Side-chain replacements in a nanobody against a Lactococcus DUF2513 protein

The target was a DUF2513 domain-containing protein from Lactococcus, or possibly one domain of it: MKLNEDCVRAVLLDVEEKYKFGDFLNLKDFEEGNSSMFSEEEIEYTIIRLEEAGFIIATIQWINGAPWHISVGSLTWQGHEFLDNVRDTKIWRETKEVASKAGSVSLSMLATIASSVITKSLGLN

The starting binder was a nanobody (VHH): QLQLVESGGGLVQAGGSMRLSCAASRNIEDDTVGWHRQAPGKQRELVAKIEDDSTKYADSVKGRFTISRDNTKNTVYLQMNSLKVEDTAVYYCAAASRWGTDIYWGQGTQVTVSS

Co-folded model of the target and the binder:
Amino acid sequence: MKLNEDCVRAVLLDVEEKYKFGDFLNLKDFEEGNSSMFSEEEIEYTIIRLEEAGFIIATIQWINGAPWHISVGSLTWQGHEFLDNVRDTKIWRETKEVASKAGSVSLSMLATIASSVITKSLGLN
Amino acid sequence: QLQLVESGGGLVQAGGSMRLSCAASRNIEDDTVGWHRQAPGKQRELVAKIEDDSTKYADSVKGRFTISRDNTKNTVYLQMNSLKVEDTAVYYCAAASRWGTDIYWGQGTQVTVSS
């Protein structure tokens, strides 16, 4: 499975929008939000990688090598920082355009590119 | 805490039908509930899962098994039709709440399909 950067952004937006203290999100909360255009398996894979990368707090219960239950909490500090760079649709589109010239790039490189795009848009060079 | 008690297992001839029940100690309307099975010498595998109105089935049982729930009885059902000898296993009910991270399991019910 490939990590879909658009699904990454959509999941992070859903977590930011829907998380409340004392409440956990389940997979259905992503199927009814910004992530609704992605398959269930793609959303699951994205959540697993974002938890591994430290962008969200989540618990994944595994049965026979497949995710059975997913409980998602909040964004982490790193998740907020990433999302703040890519939240704006125009910035995100420009970030992906720059990234496409380099071929395949990591999430950390996407964040770096997004920060540079923001800096240029503000005239700070 | 959540307690789950399975019932309805037993011996059935191939081609027959059987309905399993999973009675919960509390309302499970908002929970993810599933049926899993374990045949001798094999790993426990997903059979069916229900979360809200969404259902998911293992490929080996699609079209033959139906998961459903009755929230007024805090009970989830597995209707098993066109049973095969390969369906012989201990069937376990599992549930996870929307608010928690634990999976709760029942003790299991034996289903034996004879040819």

The site examined on the target included the helical residues Leu27, Lys28, Glu31 and Glu40 and the loop residues Asp23, Phe24, Asn26 and Asn64. Strands contributed Ile57 to Thr59, Gln61 to Ile63 and Trp68 to Gly73. Residues are numbered sequentially along each chain, without an antibody numbering scheme.

All structures and binding effects described here were inferred by computation, and none was measured. Each trial changed the running best, which at first was the starting nanobody, a design that could not be placed reliably on the target.

1. G34V, in CDR1, was predicted to weaken binding. Valine adds a branched side chain where glycine has none, and it restricts the backbone. Neither version had a dependable pose, so contacts could not explain the loss, and Gly34 stayed.

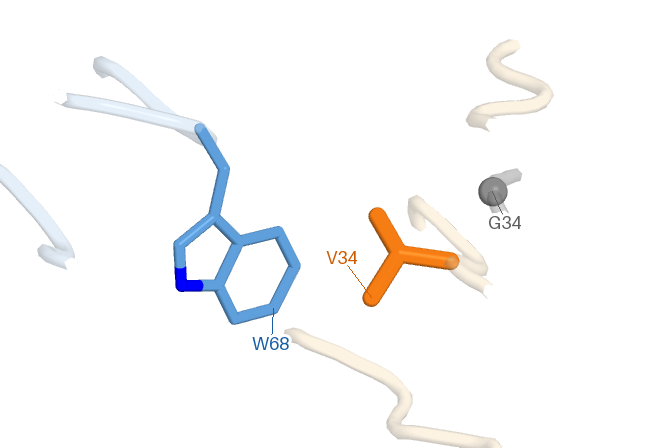
G34V beside target Trp68, with the old side chain in gray, the new one in orange and target residues in blue. In every panel, a dashed line is a polar contact in that particular model; some don't hold up in repeat predictions, and the text doesn't count them.

2. T101S, in CDR3, was predicted to be tolerated, scoring about level with the start. This variant did settle into a pose, with the backbone of Ser101 hydrogen-bonded to target Gln61. Dropping threonine's methyl group brought no clear advantage, however, and the start remained the running best.

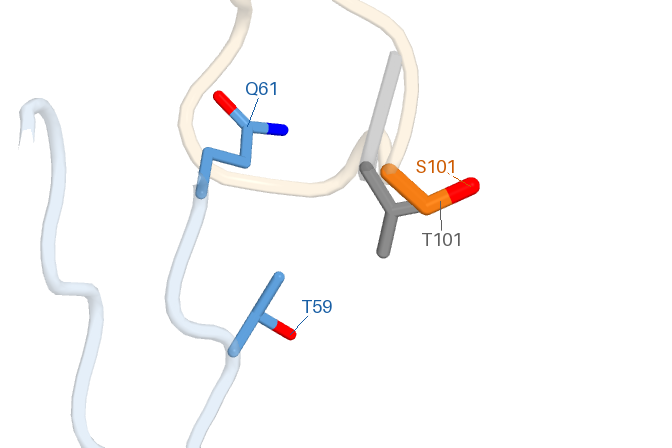
T101S with target Thr59 and Gln61, the old binder overlaid on the new pose.

3. A94F, G100I and I103Y, made together in CDR3, scored below the running best. Each replacement added bulk, which the loop may have had trouble accommodating. With no reliable placement before or after, the loss could not be traced to a contact or to any one replacement, and all were discarded.

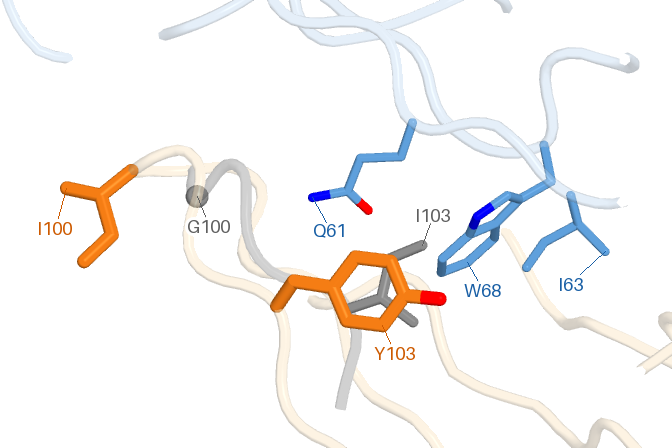
I103Y and G100I with target Gln61, Ile63 and Trp68.

4. I103P, late in CDR3, was predicted to be damaging. Proline removes the backbone amide hydrogen and limits the shapes a chain can take, so it may have distorted this stretch. There was no trustworthy pose against which to check that idea. Ile103 was retained.

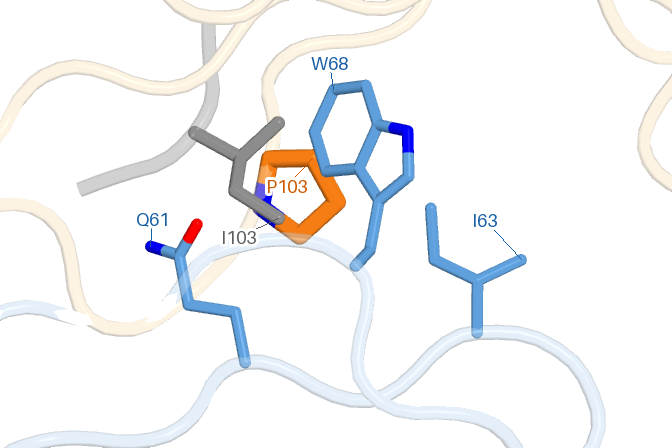
I103P with target Gln61, Ile63 and Trp68.

5. S97T, in CDR3, left predicted binding essentially unchanged. Threonine kept the hydroxyl and added a methyl group, and the nanobody's position on the target remained uncertain. The replacement was not carried forward.

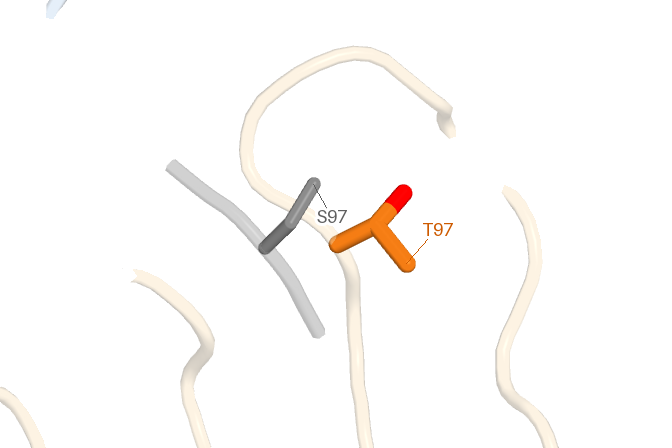
S97T, with no target residue near enough to be drawn.

6. T101E, in CDR3, scored about the same as the running best. Like serine before it, Glu101 made a backbone hydrogen bond to target Gln61. Since threonine, serine and the longer, charged glutamate fared alike, the side chain here probably mattered little. The starting design stayed in place.

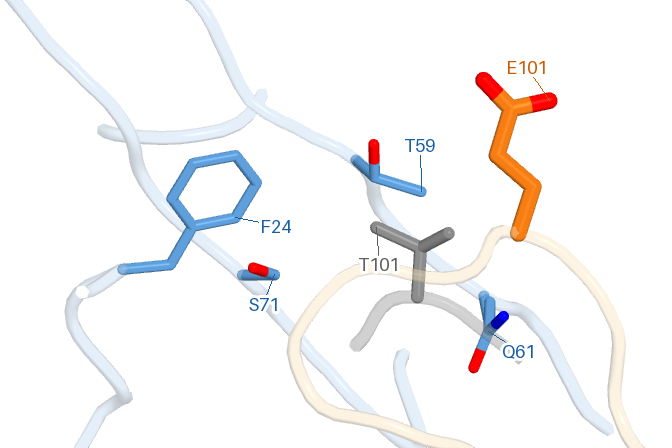
T101E with target Phe24, Thr59, Gln61 and Ser71.

7. With S97A, in CDR3, the nanobody was predicted to bind more tightly. It now had a well-defined pose, although Ala97 only grazed target His69. So faint a contact hardly explained the gain. Serine and threonine both carry a hydroxyl and had scored alike, so removing that group may have helped the loop adopt a suitable shape. This design became the running best.

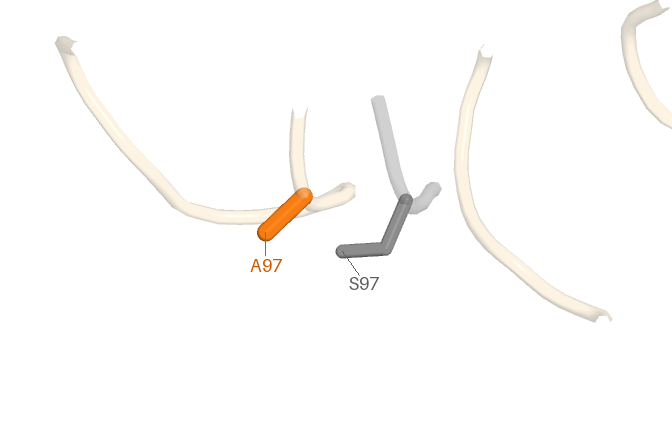
S97A, with no target residue close enough to appear.

8. W99K, in CDR3, gave a predicted loss. Trp99 had rested against target Phe24, whereas the lysine variant could no longer be placed with confidence. A flexible, charged chain is a poor substitute for a broad aromatic ring beside phenylalanine, and the result suggested that the ring helped anchor the loop. Trp99 was kept.

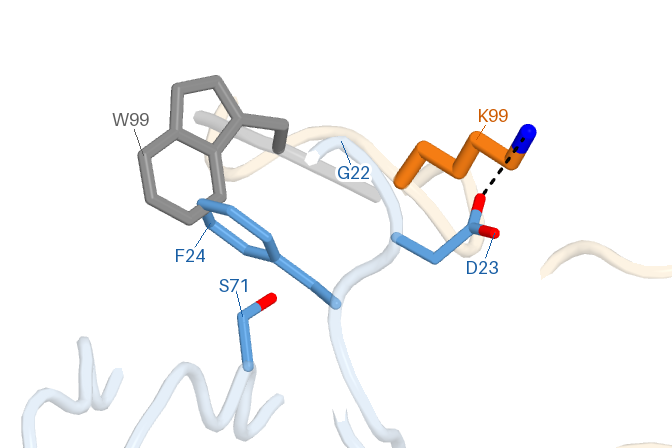
W99K with target Gly22, Asp23, Phe24 and Ser71.

9. V33L in CDR1, S54R in CDR2 and R98P in CDR3 were together predicted to be advantageous. Leu33, like valine, only brushed target Trp68. Ser54 had made no lasting contact, but Arg54 lay against target Leu27 and Glu31 and formed salt bridges with Glu31 and Glu40, a natural match for a long, positive side chain. Arg98 had hydrogen-bonded to the backbone of target Phe24 and, through its own backbone, to target Ser71; Pro98 instead packed against Phe24. Elsewhere, binder Trp99 gained a backbone hydrogen bond to target Ser71, and binder Glu51 lost its hydrogen bond to target His69. The salt bridges offered a plausible explanation, but this trial could not apportion credit. All three replacements entered the running best.

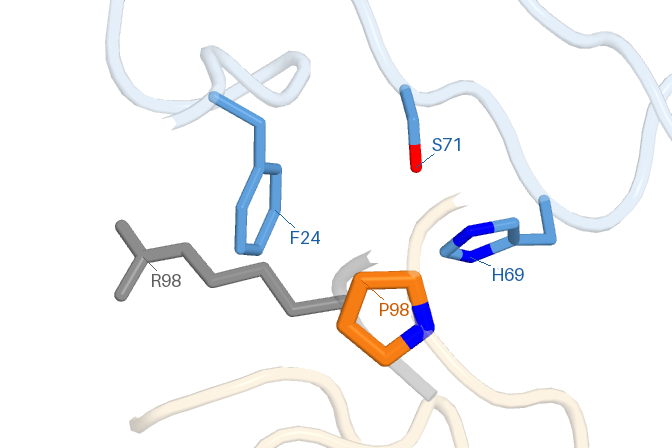
R98P with target Phe24, His69 and Ser71.

10. D52K, a charge reversal in CDR2, was predicted to strengthen binding. Asp52 had formed a salt bridge with target Lys28. Lys52 paired with target Asp23 instead, while also hydrogen-bonding to the backbone of target Phe24 and packing against that residue. Nearby, binder Asp53 came to rest on target Lys28, and binder Lys56 on target Glu40. Giving up the old salt bridge probably paid because lysine offered both a charged tip for a new partner and a hydrocarbon stem for packing. Lys52 was carried forward.

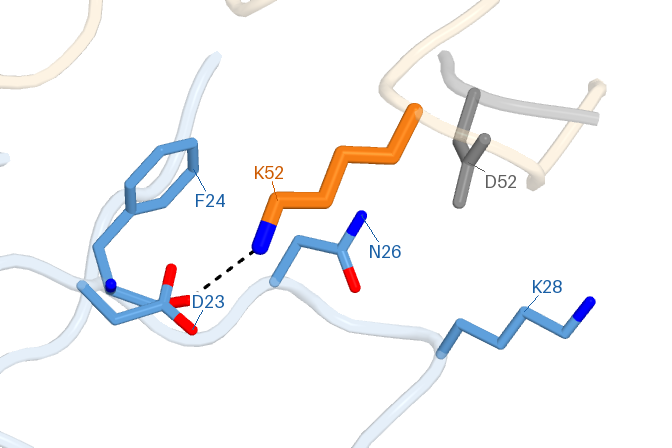
D52K with target Asp23, Phe24, Asn26 and Lys28.

11. The R54Y variant, altered in CDR2, was predicted to bind more weakly. Tyrosine preserved the packing against target Leu27 and Lys28, but it lost touch with Glu31 and offered Glu40 only a hydrogen bond. Arginine had formed salt bridges with those target glutamates, so its positive charge appeared to matter beyond simply filling the space. Arg54 stayed.

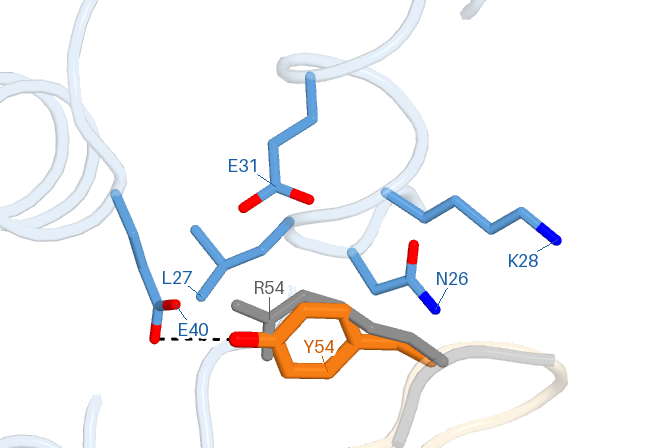
R54Y with target Asn26, Leu27, Lys28, Glu31 and Glu40.

12. W99G, in CDR3, scored below the running best. By this stage Trp99 spread across target Phe24, Ala58, Thr59, Ser71, Val72 and Gly73, whereas glycine made only a backbone hydrogen bond to Ser71. The effects reached the binder's CDR2, where Lys52 lost its hold on target Phe24 and Asp53 its packing against target Lys28, although Glu51 gained contact with target Asn26. Uncovering so much surface was the likely cost, and the replacement was dropped.

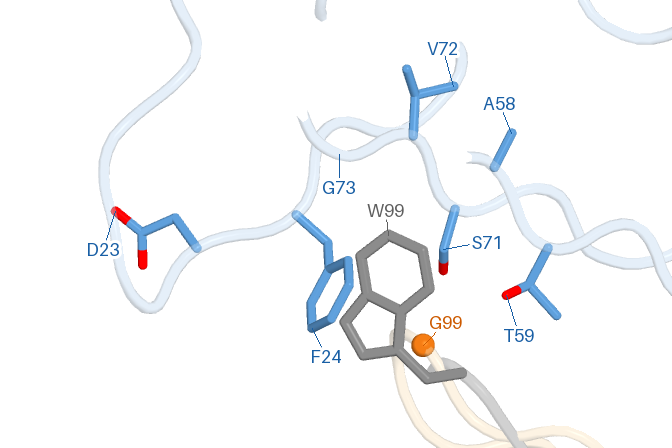
W99G with target Asp23, Phe24, Ala58, Thr59, Ser71, Val72 and Gly73.

13. W99M, at the same position, was predicted to weaken binding. Methionine reached target Phe24, Ala58 and Ser71 but not Thr59, Val72 or Gly73. Again binder Lys52 let go of target Phe24, while binder Glu51 met target Asn26. Taken with the lysine and glycine results, this implied that the patch favored a large, flat ring and that hydrophobicity alone was not enough. Tryptophan remained.

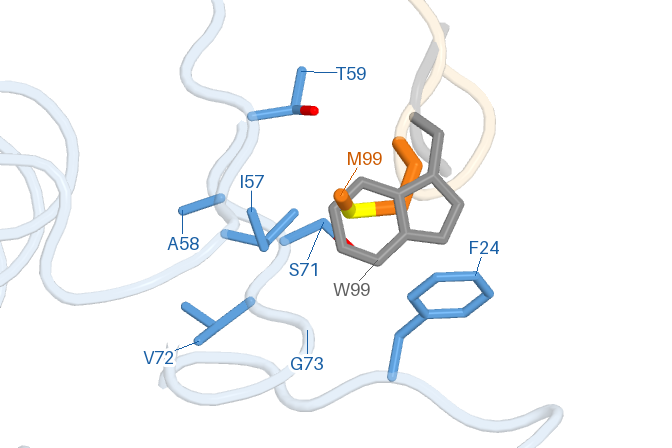
W99M with target Phe24, Ile57, Ala58, Thr59, Ser71, Val72 and Gly73.

14. L33V, which restored the original CDR1 residue, produced a predicted gain. Either side chain made only glancing contact with target Trp68, so the interface did not explain the difference; valine may simply have fitted the nanobody's own fold better. The result suggested that leucine had been a passenger in trial 9, showing why grouped replacements are worth retesting singly. The design with Val33 became the running best.

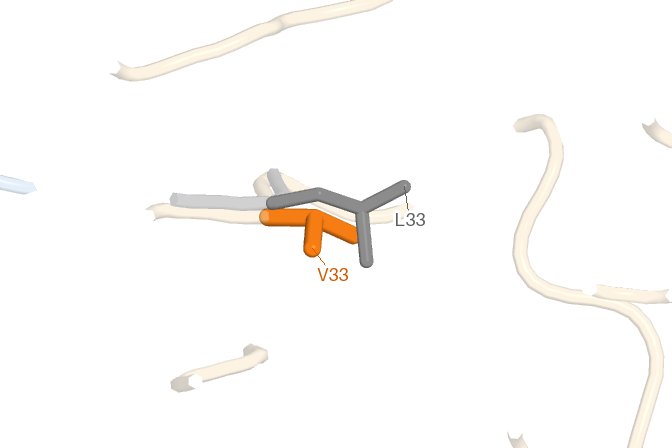
L33V, with no target residue within drawing distance.

15. G100T, in CDR3, was predicted to be damaging. Thr100 kept glycine's backbone hydrogen bond to target Gln61 and also bonded to it through the side chain. Binder Trp99 and Thr101 gained backbone hydrogen bonds to target Ser71 and Gln61, respectively. However, binder Pro98 lost its backbone bonds to target His69 and Ser71, and binder Asp30 no longer packed against target Phe24. The new bonds apparently failed to repay a shift in how the loop sat, and Gly100 was retained.

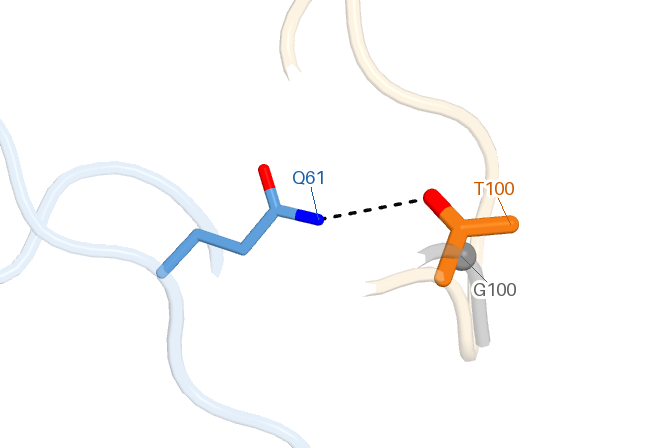
G100T with target Gln61.

16. G34I in CDR1, K49Y in CDR2 and P98S in CDR3 together scored far below the running best. Gly34 had skimmed target Trp68, and Lys49 had leaned on that residue and hydrogen-bonded to its backbone. Pro98 had packed against target Phe24 and made backbone hydrogen bonds to target His69 and Ser71. The variant had no reliable pose. Crowding near target Trp68 and a loosened CDR3 were both possible causes, but they could not be separated, and none of the replacements was kept.

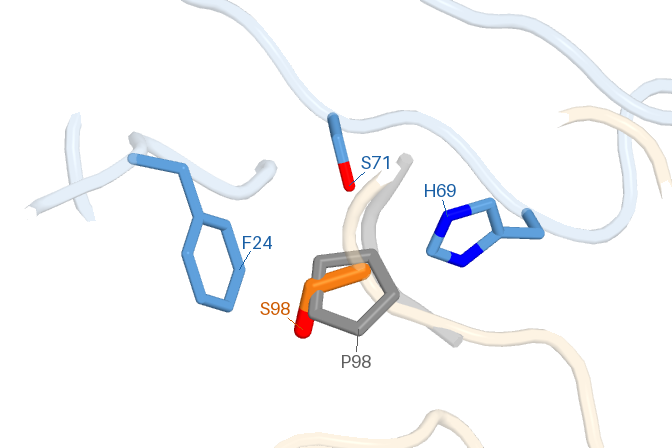
P98S with target Phe24, His69 and Ser71, the variant overlaid on the earlier design's pose.

17. With G100S, in CDR3, the nanobody was predicted to bind more weakly. The backbone hydrogen bond to target Gln61 survived. As with threonine, though, binder Pro98 lost its backbone bonds to target His69 and Ser71, while binder Trp99 gained one to Ser71. Trp99 also slipped off target Thr59. That even a small side chain did this suggested that the loop relied on glycine's compactness or backbone freedom. The running best was unchanged.

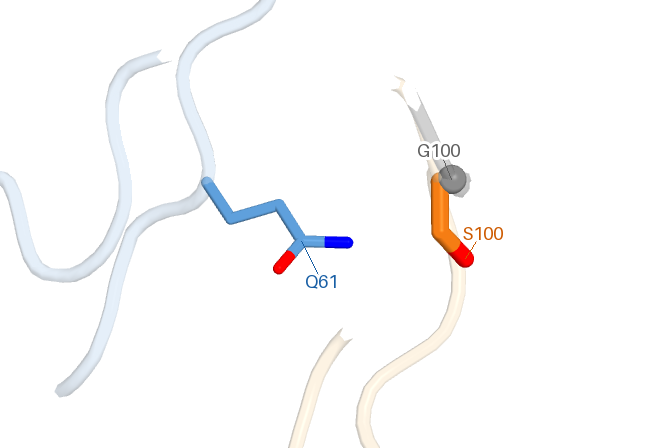
G100S with target Gln61.

18. D30Y, in CDR1, was predicted to strengthen binding. Both residues packed against target Phe24, but an aromatic ring is probably a better neighbor for phenylalanine than a carboxylate, which is costly to shield from water. The predicted gain came despite the loss of a backbone hydrogen bond from binder Ala97 to target His69, and Tyr30 was kept.

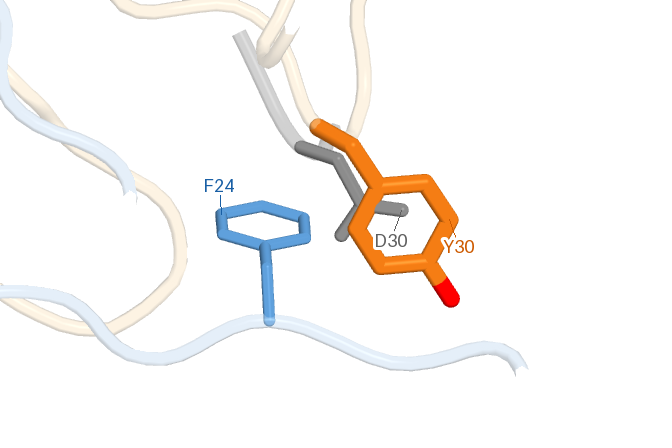
D30Y with target Phe24.

The best design overall came from trial 18 and carried D30Y, D52K, S54R, S97A and R98P. It scored far above the start and had a confidently predicted interface.

Its sequence was: QLQLVESGGGLVQAGGSMRLSCAASRNIEYDTVGWHRQAPGKQRELVAKIEKDRTKYADSVKGRFTISRDNTKNTVYLQMNSLKVEDTAVYYCAAAAPWGTDIYWGQGTQVTVSS

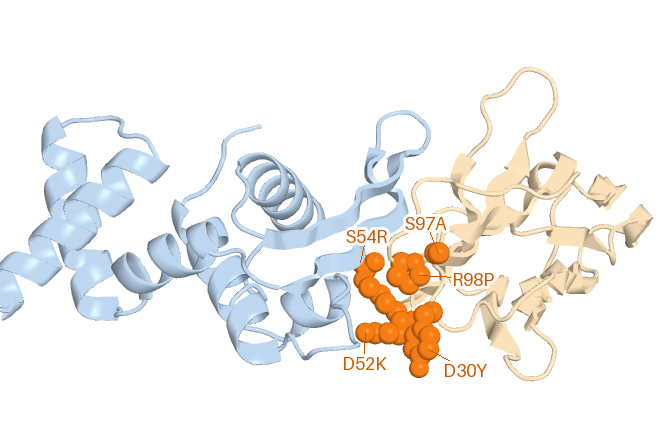
The whole final complex, with the target in pale blue, the binder in pale orange and the side chains that differ from the start as orange spheres.

For this target, the predictions favored surrounding its Phe24 with rings and hydrocarbon surface, supplied by binder Tyr30, Pro98, Trp99 and probably the stem of Lys52. Tryptophan at 99 also covered the neighboring target strands and outscored every alternative tried. In CDR2, they favored long, positive side chains, with Lys52 facing target Asp23 and Arg54 facing target Glu31 and Glu40. The unchanged binder Lys56 also paired with Glu40.

In CDR3, the predictions favored alanine at 97 and glycine at 100, in a loop whose backbone bonded to target His69 and Ser71 through Pro98, and to target Gln61 through Gly100 and Asp102. Binder Thr32, His36, Lys49, Ala94, Ala96, Ile103 and Trp105 covered the target patch around Ile63, Trp68 and His69, although most of them were never tested singly. Binder position 33 did better with valine than leucine, and position 101 tolerated both polar alternatives tried. The changes to avoid, by these predictions, were removing the ring at 99, losing the charge at 54, placing proline at 103 and adding side chains to the glycines at 34 and 100.